Client: The target is a UspA domain-containing protein: MSVAVAVTDSPEGRTALDSAAAEARALDTGLLLINLTLHDLTDDEIPRDLEVTLINRSGRGDRDPVAAVIDELHDHAEVGRLVLGVRSRSRVGKVLLGSVAQRLILRSPVPVLTVRVNRSGA

The starting nanobody, numbered sequentially along its chain, is: EVQLVESGGGVVQPGGSLRLSCAASGFTISYHYMYWYRQAAGIERELIATIALNGRTDYVDSVKGRFTISRDNSENTMYLQMNSLRAEDTGLYYCARRHLANPKTLYWGQGTLVTVSS

Predicted complex (target, then binder):
Amino acid sequence: MSVAVAVTDSPEGRTALDSAAAEARALDTGLLLINLTLHDLTDDEIPRDLEVTLINRSGRGDRDPVAAVIDELHDHAEVGRLVLGVRSRSRVGKVLLGSVAQRLILRSPVPVLTVRVNRSGA
Amino acid sequence: EVQLVESGGGVVQPGGSLRLSCAASGFTISYHYMYWYRQAAGIERELIATIALNGRTDYVDSVKGRFTISRDNSENTMYLQMNSLRAEDTGLYYCARRHLANPKTLYWGQGTLVTVSS
Repeated sequence: MSVAVAVTDSPEGRTALDSAAAEARALDTGLLLINLTLHDLTDDEIPRDLEVTLINRSGRGDRDPVAAVIDELHDHAEVGRLVLGVRSRSRVGKVLLGSVAQRLILRSPVPVLTVRVNRSGA
Repeated sequence: EVQLVESGGGVVQPGGSLRLSCAASGFTISYHYMYWYRQAAGIERELIATIALNGRTDYVDSVKGRFTISRDNSENTMYLQMNSLRAEDTGLYYCARRHLANPKTLYWGQGTLVTVSS
């Protein structure tokens, strides 16, 4: 069983990547890294001690990022978990999920592990 | 499905050059660490060159300075440029990619034979 992570252009995206990498190490498995940012990830940003499959969006794609992630999860049956980052609490006391995260939680064919970022804690 | 097809092997004199190709299908080559291995008669396959996701390359000492791994992402093809060939370079050459779920297991091509003889 491998671990997938969907990385957004955000602090919670980096936290999700770190958490997914830690889990892949613990399981002695590879990491399916689905890059939802508009830029290529650098080698310094990618765990070098893990086998990584890196799926980039084109950066100019008009494709729905949720559909892209779901398609990749279907194409990689060895993946048993999707890791996502979420931002903590809105003004009304609810966890504020971006539309991508909310839709992935609802549509993922595999269990979703959410990782929270509460305040800036670089 | 993941498929790897090596080509470009042949017979060459010591000091000569060959360029091997690895055509990949079923995945995007630049999204994976990719490897060249070789196997001489009576010896286990040995890793000789690696190309990382960002294009960084690593080589074993016996080929460093003589072999160059590269890729052409538009052709989904990896290459091994082999210069200053020696008799000890004779063997089957394989390109490989690791399985994601079990990275100790590799996808292999069928190999391409390189013979260096005077």

Consultant: Every structure and every change in binding discussed here is computed rather than measured.

Client: The first round is L100S in the binder. What does that do to target engagement?

Consultant: Far weaker engagement is predicted. L100, in CDR3, rests against target S2, G30, L31 and E78, and its backbone hydrogen-bonds to that of G30. With serine, no reliable binding pose emerges. Its small polar side chain probably cannot fill the space leucine occupies.

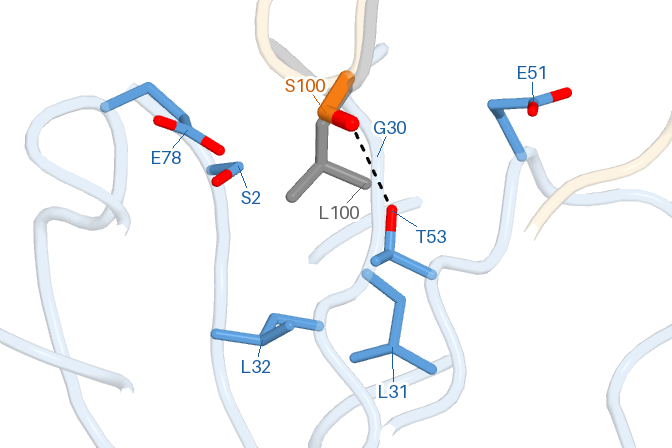
Binder edit L100S, with the old side chain gray, the new one orange and target residues, including S2, G30, L31 and E78, blue. These views use one predicted model apiece and draw its polar contacts as dashes; only those that persist from model to model count as bonds in the text.

Client: Would swapping the baseline for the Y33F variant improve our hit?

Consultant: No, a large setback is predicted. Y33 in CDR1 lies against target V52. Phenylalanine keeps the ring, yet the binder's placement becomes uncertain. That suggests the hydroxyl matters, although the contacts don't show why.

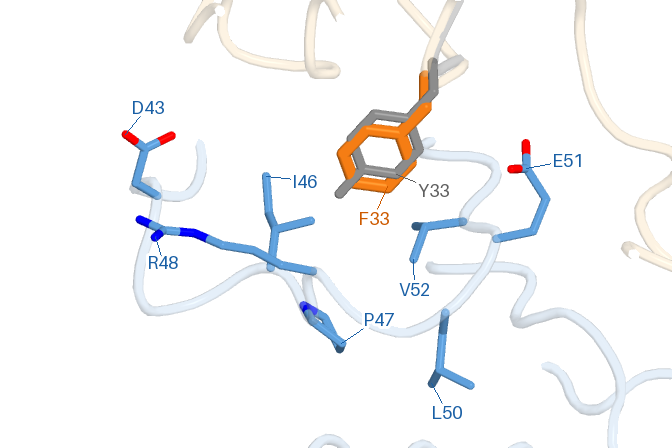
Binder edit Y33F with target I46, E51 and V52.

Client: Verdict on L100T?

Consultant: Strongly detrimental, by prediction. Leucine's packing around target G30 and L31 gives way to a complex with no dependable arrangement. Threonine is shorter and more polar, so it likely lacks the reach to make those contacts.

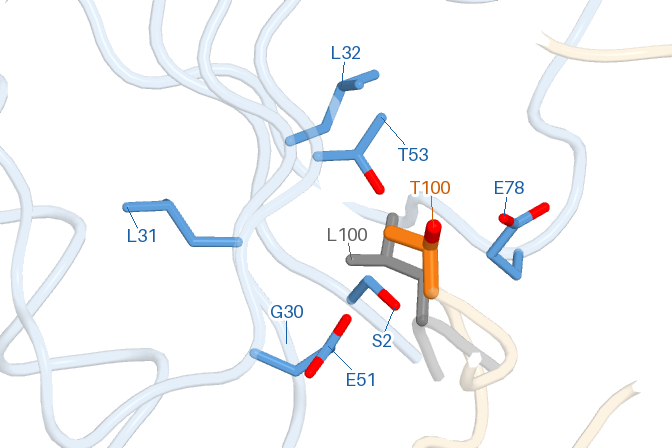
Binder edit L100T, laid onto the earlier design's pose, with target S2, G30, L31 and E78.

Client: What consequence do you expect from Y31D?

Consultant: Probably weaker engagement. Y31 in CDR1 forms a backbone-to-backbone hydrogen bond with target L54 and touches both L54 and I55. The aspartate variant cannot be placed with confidence. A negative charge may be unwelcome beside these hydrophobic strand residues.

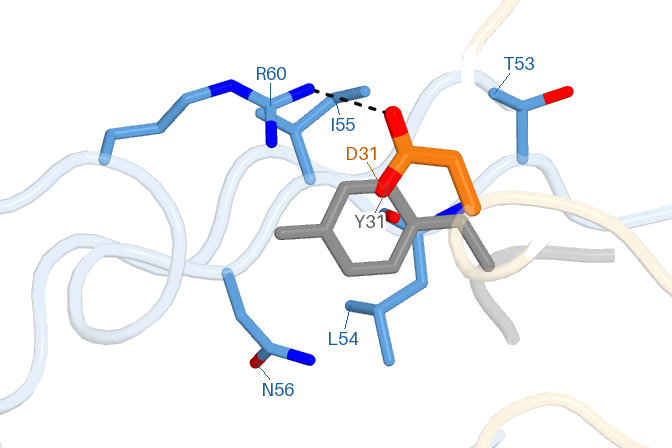
Binder edit Y31D with target T53, L54 and I55.

Client: Would L100Q be a step up from the baseline?

Consultant: No, it is modelled as a major setback. Glutamine has the length that serine and threonine lack, but it too yields no convincing pose. The patch around target L31 seems to need leucine's nonpolar shape as well as its reach.

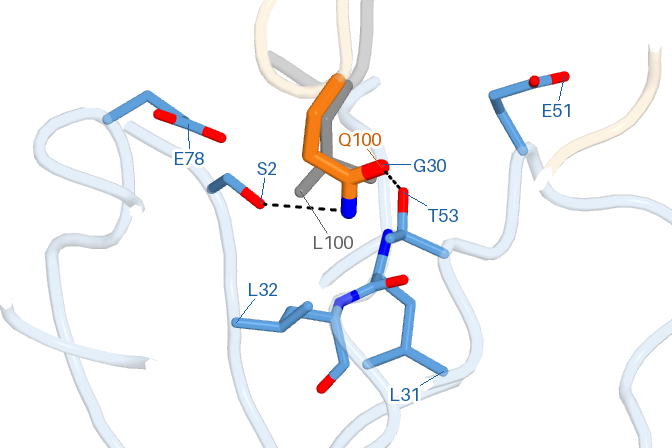
Binder edit L100Q with target S2, G30, L31 and E78.

Client: Your verdict on H32Y?

Consultant: Highly detrimental in the prediction. H32 in CDR1 sits against target T53 and hydrogen-bonds to it. Tyrosine leaves the binding mode unresolved, perhaps because its larger ring carries the polar group too far out. The starting design remains the baseline.

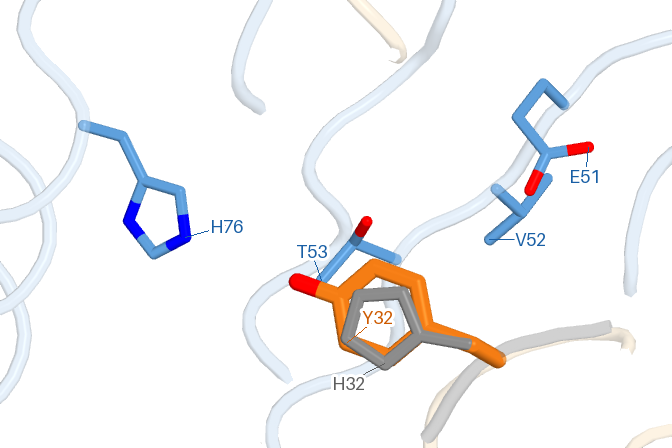
Binder edit H32Y, laid onto the earlier design's pose, with target E51, V52, T53 and H76.

Client: Predict the effect of L53V on engagement.

Consultant: Probably no change. In CDR2, leucine and valine both touch the hydrophobic group of target I46, V52 and L54, so the smaller side chain appears sufficient. Binder N54 also gains contact with target I46, and binder R56 with target R48, without a net benefit. The baseline keeps leucine.

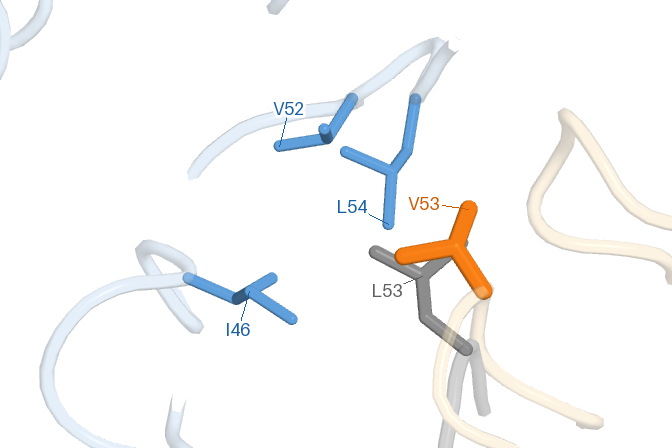
Binder edit L53V with target I46, V52 and L54.

Client: Would moving to the Y35R variant improve our hit?

Consultant: Yes, an improvement is predicted. Y35 in CDR1 hydrogen-bonds to target E51, and arginine turns that into a salt bridge. Pairing a positive charge with the glutamate plausibly explains the gain. Elsewhere, binder L100 picks up target T53, while binder A101 loses a backbone hydrogen bond to target S2. Y35R joins the baseline.

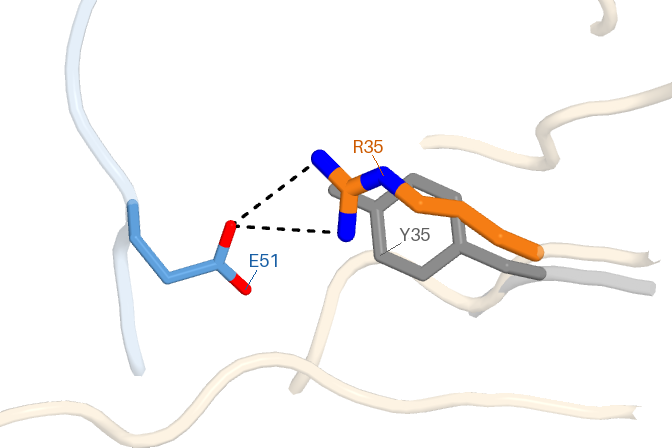
Binder edit Y35R with target E51.

Client: How do you judge N54L?

Consultant: Beneficial, as modelled. Binder N54 in CDR2 hydrogen-bonds to target D43. Leucine gives up that bond and nestles against target T42, D43 and I46. Covering this surface may be worth more than a polar bond that must compete with water. Binder L100 also gains contact with target E51, and binder A101 regains its bond to target S2. N54L is carried forward.

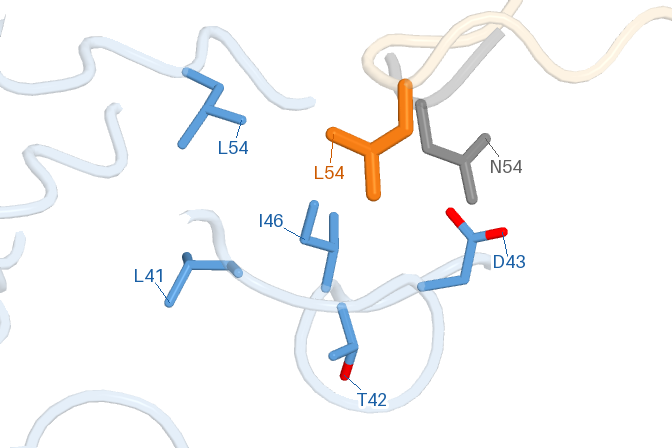
Binder edit N54L with target T42, D43 and I46.

Client: What should L100V do to engagement?

Consultant: It is expected to weaken it greatly. In this baseline, L100 touches target S2, G30, L31, L32, E51 and T53. Valine retains only G30, backbone hydrogen bond included, and binder A101 loses its bond to target S2. Being hydrophobic is apparently not enough without leucine's length.

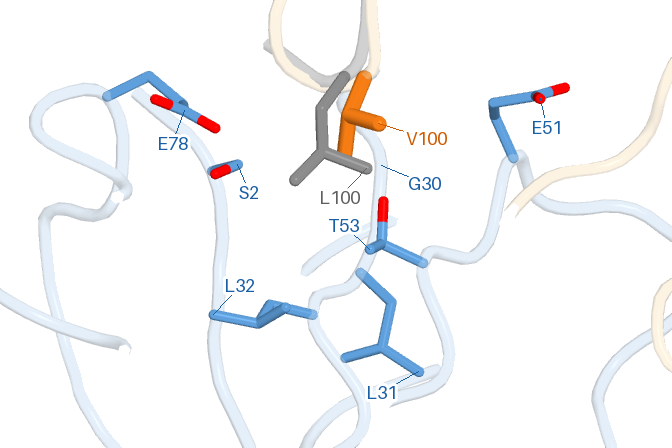
Binder edit L100V with target G30, L31, L32 and T53.

Client: Would the A52S variant serve us better than the baseline?

Consultant: No, the prediction is a setback. Neither alanine nor serine at this CDR2 position keeps a consistent contact with the target, so the contacts don't explain it. An effect on the loop's own shape is one possibility.

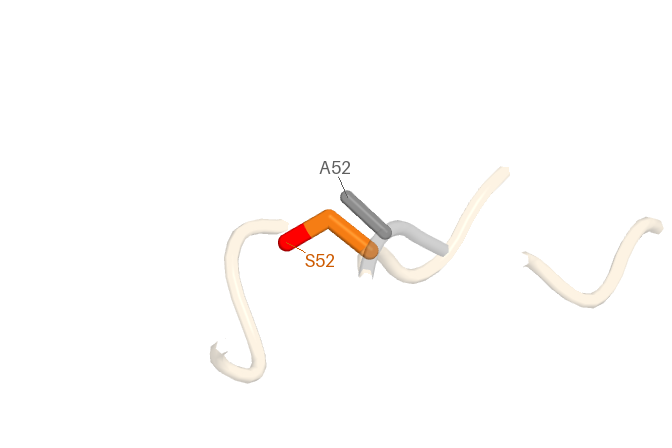
Binder edit A52S, with no target residue near enough to be drawn.

Client: Verdict on H32Q?

Consultant: Predicted to be detrimental. Glutamine preserves both the hydrogen bond and the packing with target T53, though binder A101 loses its backbone bond to target S2. Since tyrosine also fares badly, histidine's compact ring may offer a fit that hydrogen bonding alone cannot replace.

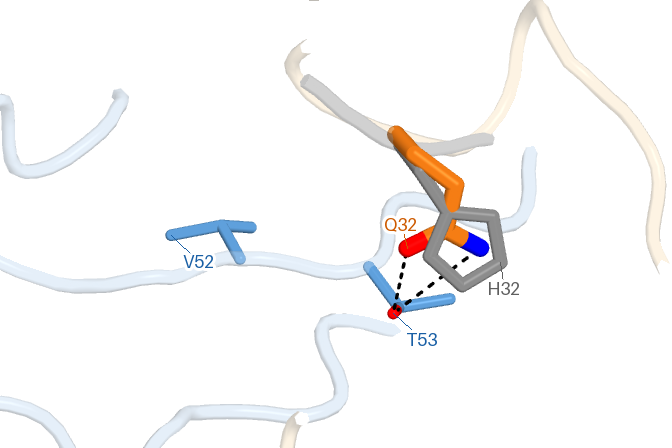
Binder edit H32Q with target V52 and T53.

Client: Predict the consequence of P103M.

Consultant: Probably much weaker engagement. P103 in CDR3 leans on target T29 and E51, whereas the methionine variant finds no trustworthy pose. Proline restricts the backbone, so a flexible replacement may loosen the loop that presents binder L100.

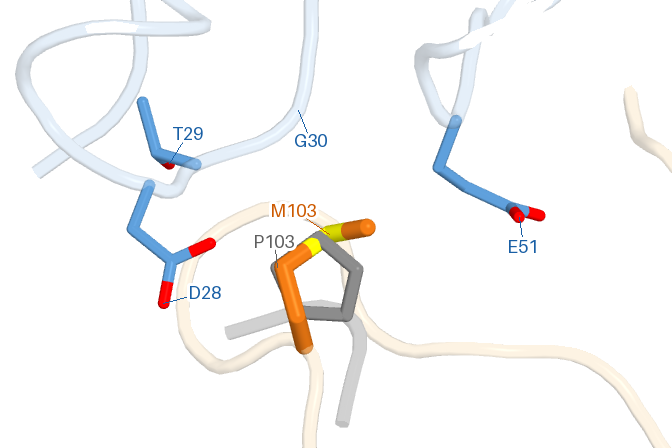
Binder edit P103M with target D28, T29, G30 and E51.

Client: Would trading the baseline for P103N help?

Consultant: No, a severe setback is expected. Proline's fit against target T29 and E51 again gives way to an uncertain pose. Asparagine is small and polar, unlike methionine, which points to the loss of the proline ring as the shared problem.

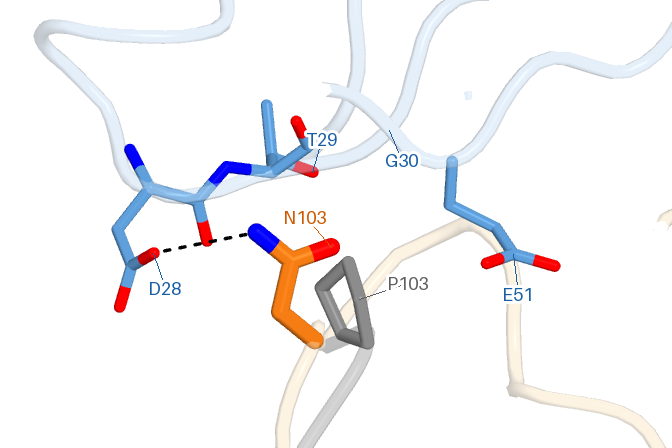
Binder edit P103N with target D28, T29, G30 and E51.

Client: What is the call on R56G?

Consultant: Neutral, by prediction. In this baseline, R56 in CDR2 sits near target R48, another positive charge. Glycine removes that pairing but makes no lasting contact itself. Any relief from repulsion may be offset by a looser loop. Arginine stays.

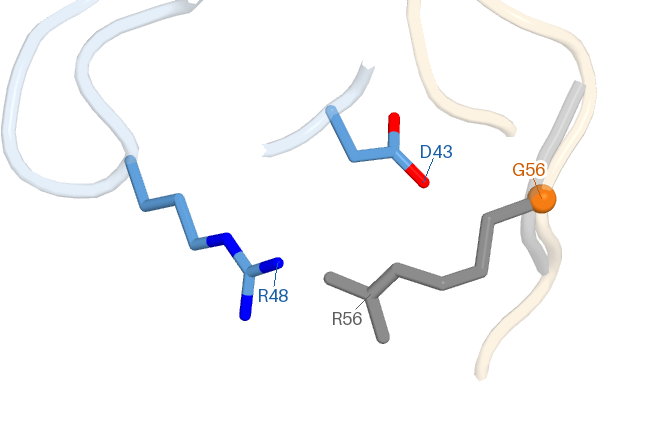
Binder edit R56G with target D43 and R48.

Client: This round applies L100T to the baseline carrying Y35R and N54L. What happens to engagement?

Consultant: It is predicted to weaken. Threonine keeps the backbone bond to target G30, touches G30 and L31, and hydrogen-bonds to target T53. However, packing against target S2, L32, E51 and T53 disappears, as does binder A101's bond to S2. The new polar bond seemingly cannot repay the lost packing.

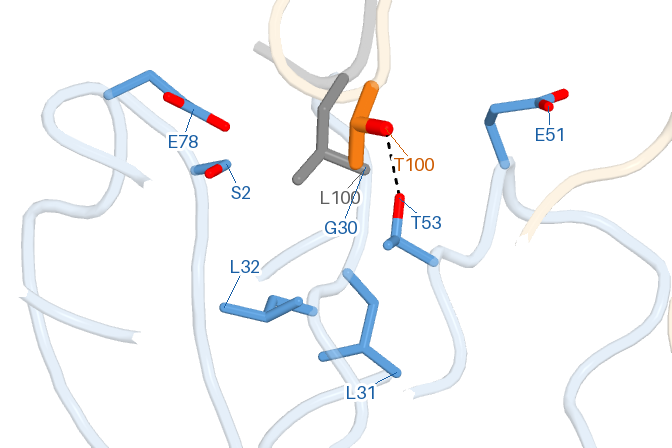
Binder edit L100T with target G30, L31, L32 and T53.

Client: Would swapping the baseline for the Y31N variant improve our hit?

Consultant: Yes, it is a computed improvement. Asparagine keeps the backbone hydrogen bond and packing with target L54 while letting go of target I55. Those contacts don't explain the gain, but they suggest the aromatic ring is dispensable. Aspartate is similar in size and fares worse than tyrosine, albeit on an earlier baseline, so staying uncharged may matter. Y31N enters the baseline.

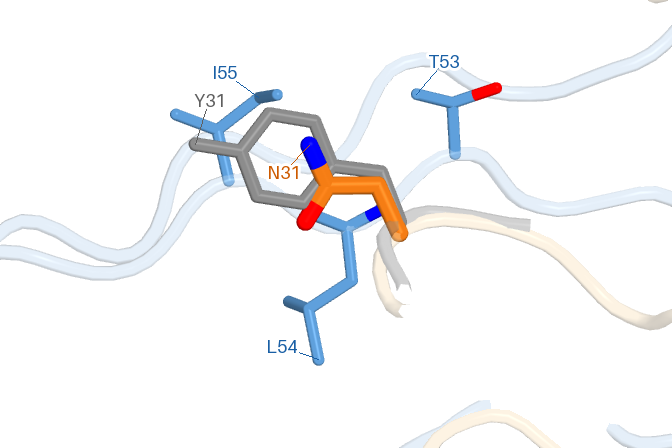
Binder edit Y31N with target T53, L54 and I55.

Client: Verdict on P103Y?

Consultant: Strongly detrimental, as computed. Beyond proline's contacts with target T29 and E51, tyrosine reaches target D28 and G30 and hydrogen-bonds to the E51 backbone. Binder R98 also gains a salt bridge with E51. Yet binder L53 loses target I46, and binder L100 loses target T53. Replacing proline may shift the loop and disturb packing elsewhere, so extra contacts need not mean a better design.

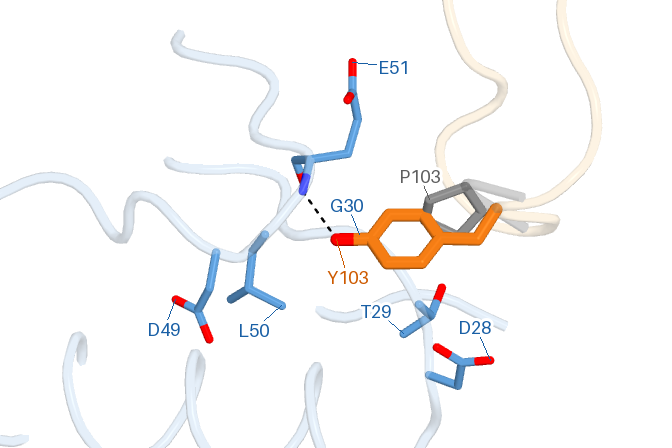
Binder edit P103Y with target D28, T29, G30 and E51.

Client: Which design ranks highest overall?

Consultant: The one carrying Y31N, Y35R and N54L. It is predicted to bind far better than the start, and its interface is modelled with confidence. Its sequence is: EVQLVESGGGVVQPGGSLRLSCAASGFTISNHYMRWYRQAAGIERELIATIALLGRTDYVDSVKGRFTISRDNSENTMYLQMNSLRAEDTGLYYCARRHLANPKTLYWGQGTLVTVSS

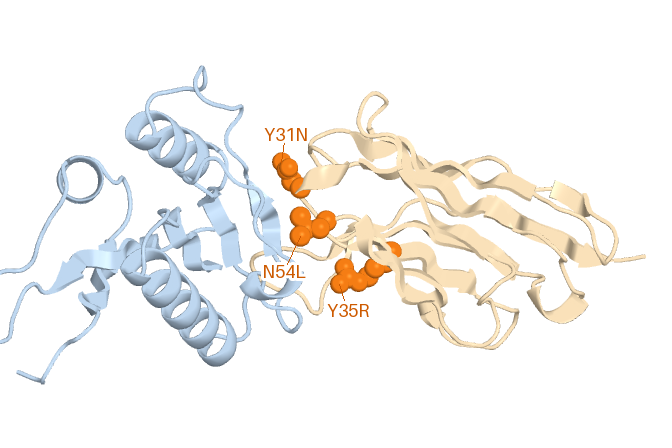
The whole final complex, with the target pale blue, the binder pale orange and the side chains that differ from the start as orange spheres.

Client: What does this target want from a binder?

Consultant: The predictions favor a binder that follows the target from E51 to L54 with CDR1 and covers the neighboring surfaces with CDR2 and CDR3. In CDR1, that means uncharged N31 pairing backbones with target L54, H32 bonding to target T53, Y33 lying against target E51 and V52, and positive R35 meeting target E51.

In CDR2, they favor aliphatic side chains around target I46: leucine or valine at binder position 53, and leucine at binder position 54. Binder position 56 appears less demanding, even though its arginine forms a salt bridge with target D43 in the final design. In CDR3, they favor L100, with its nonpolar reach across target G30, L31 and L32, and P103 beside target T29.

The binder edits they disfavor are shorter or polar side chains at 100, replacements for proline at 103, tyrosine or glutamine at 32, and aspartate at 31. They also count against two that look mild: adding a hydroxyl to A52 and removing the one on Y33.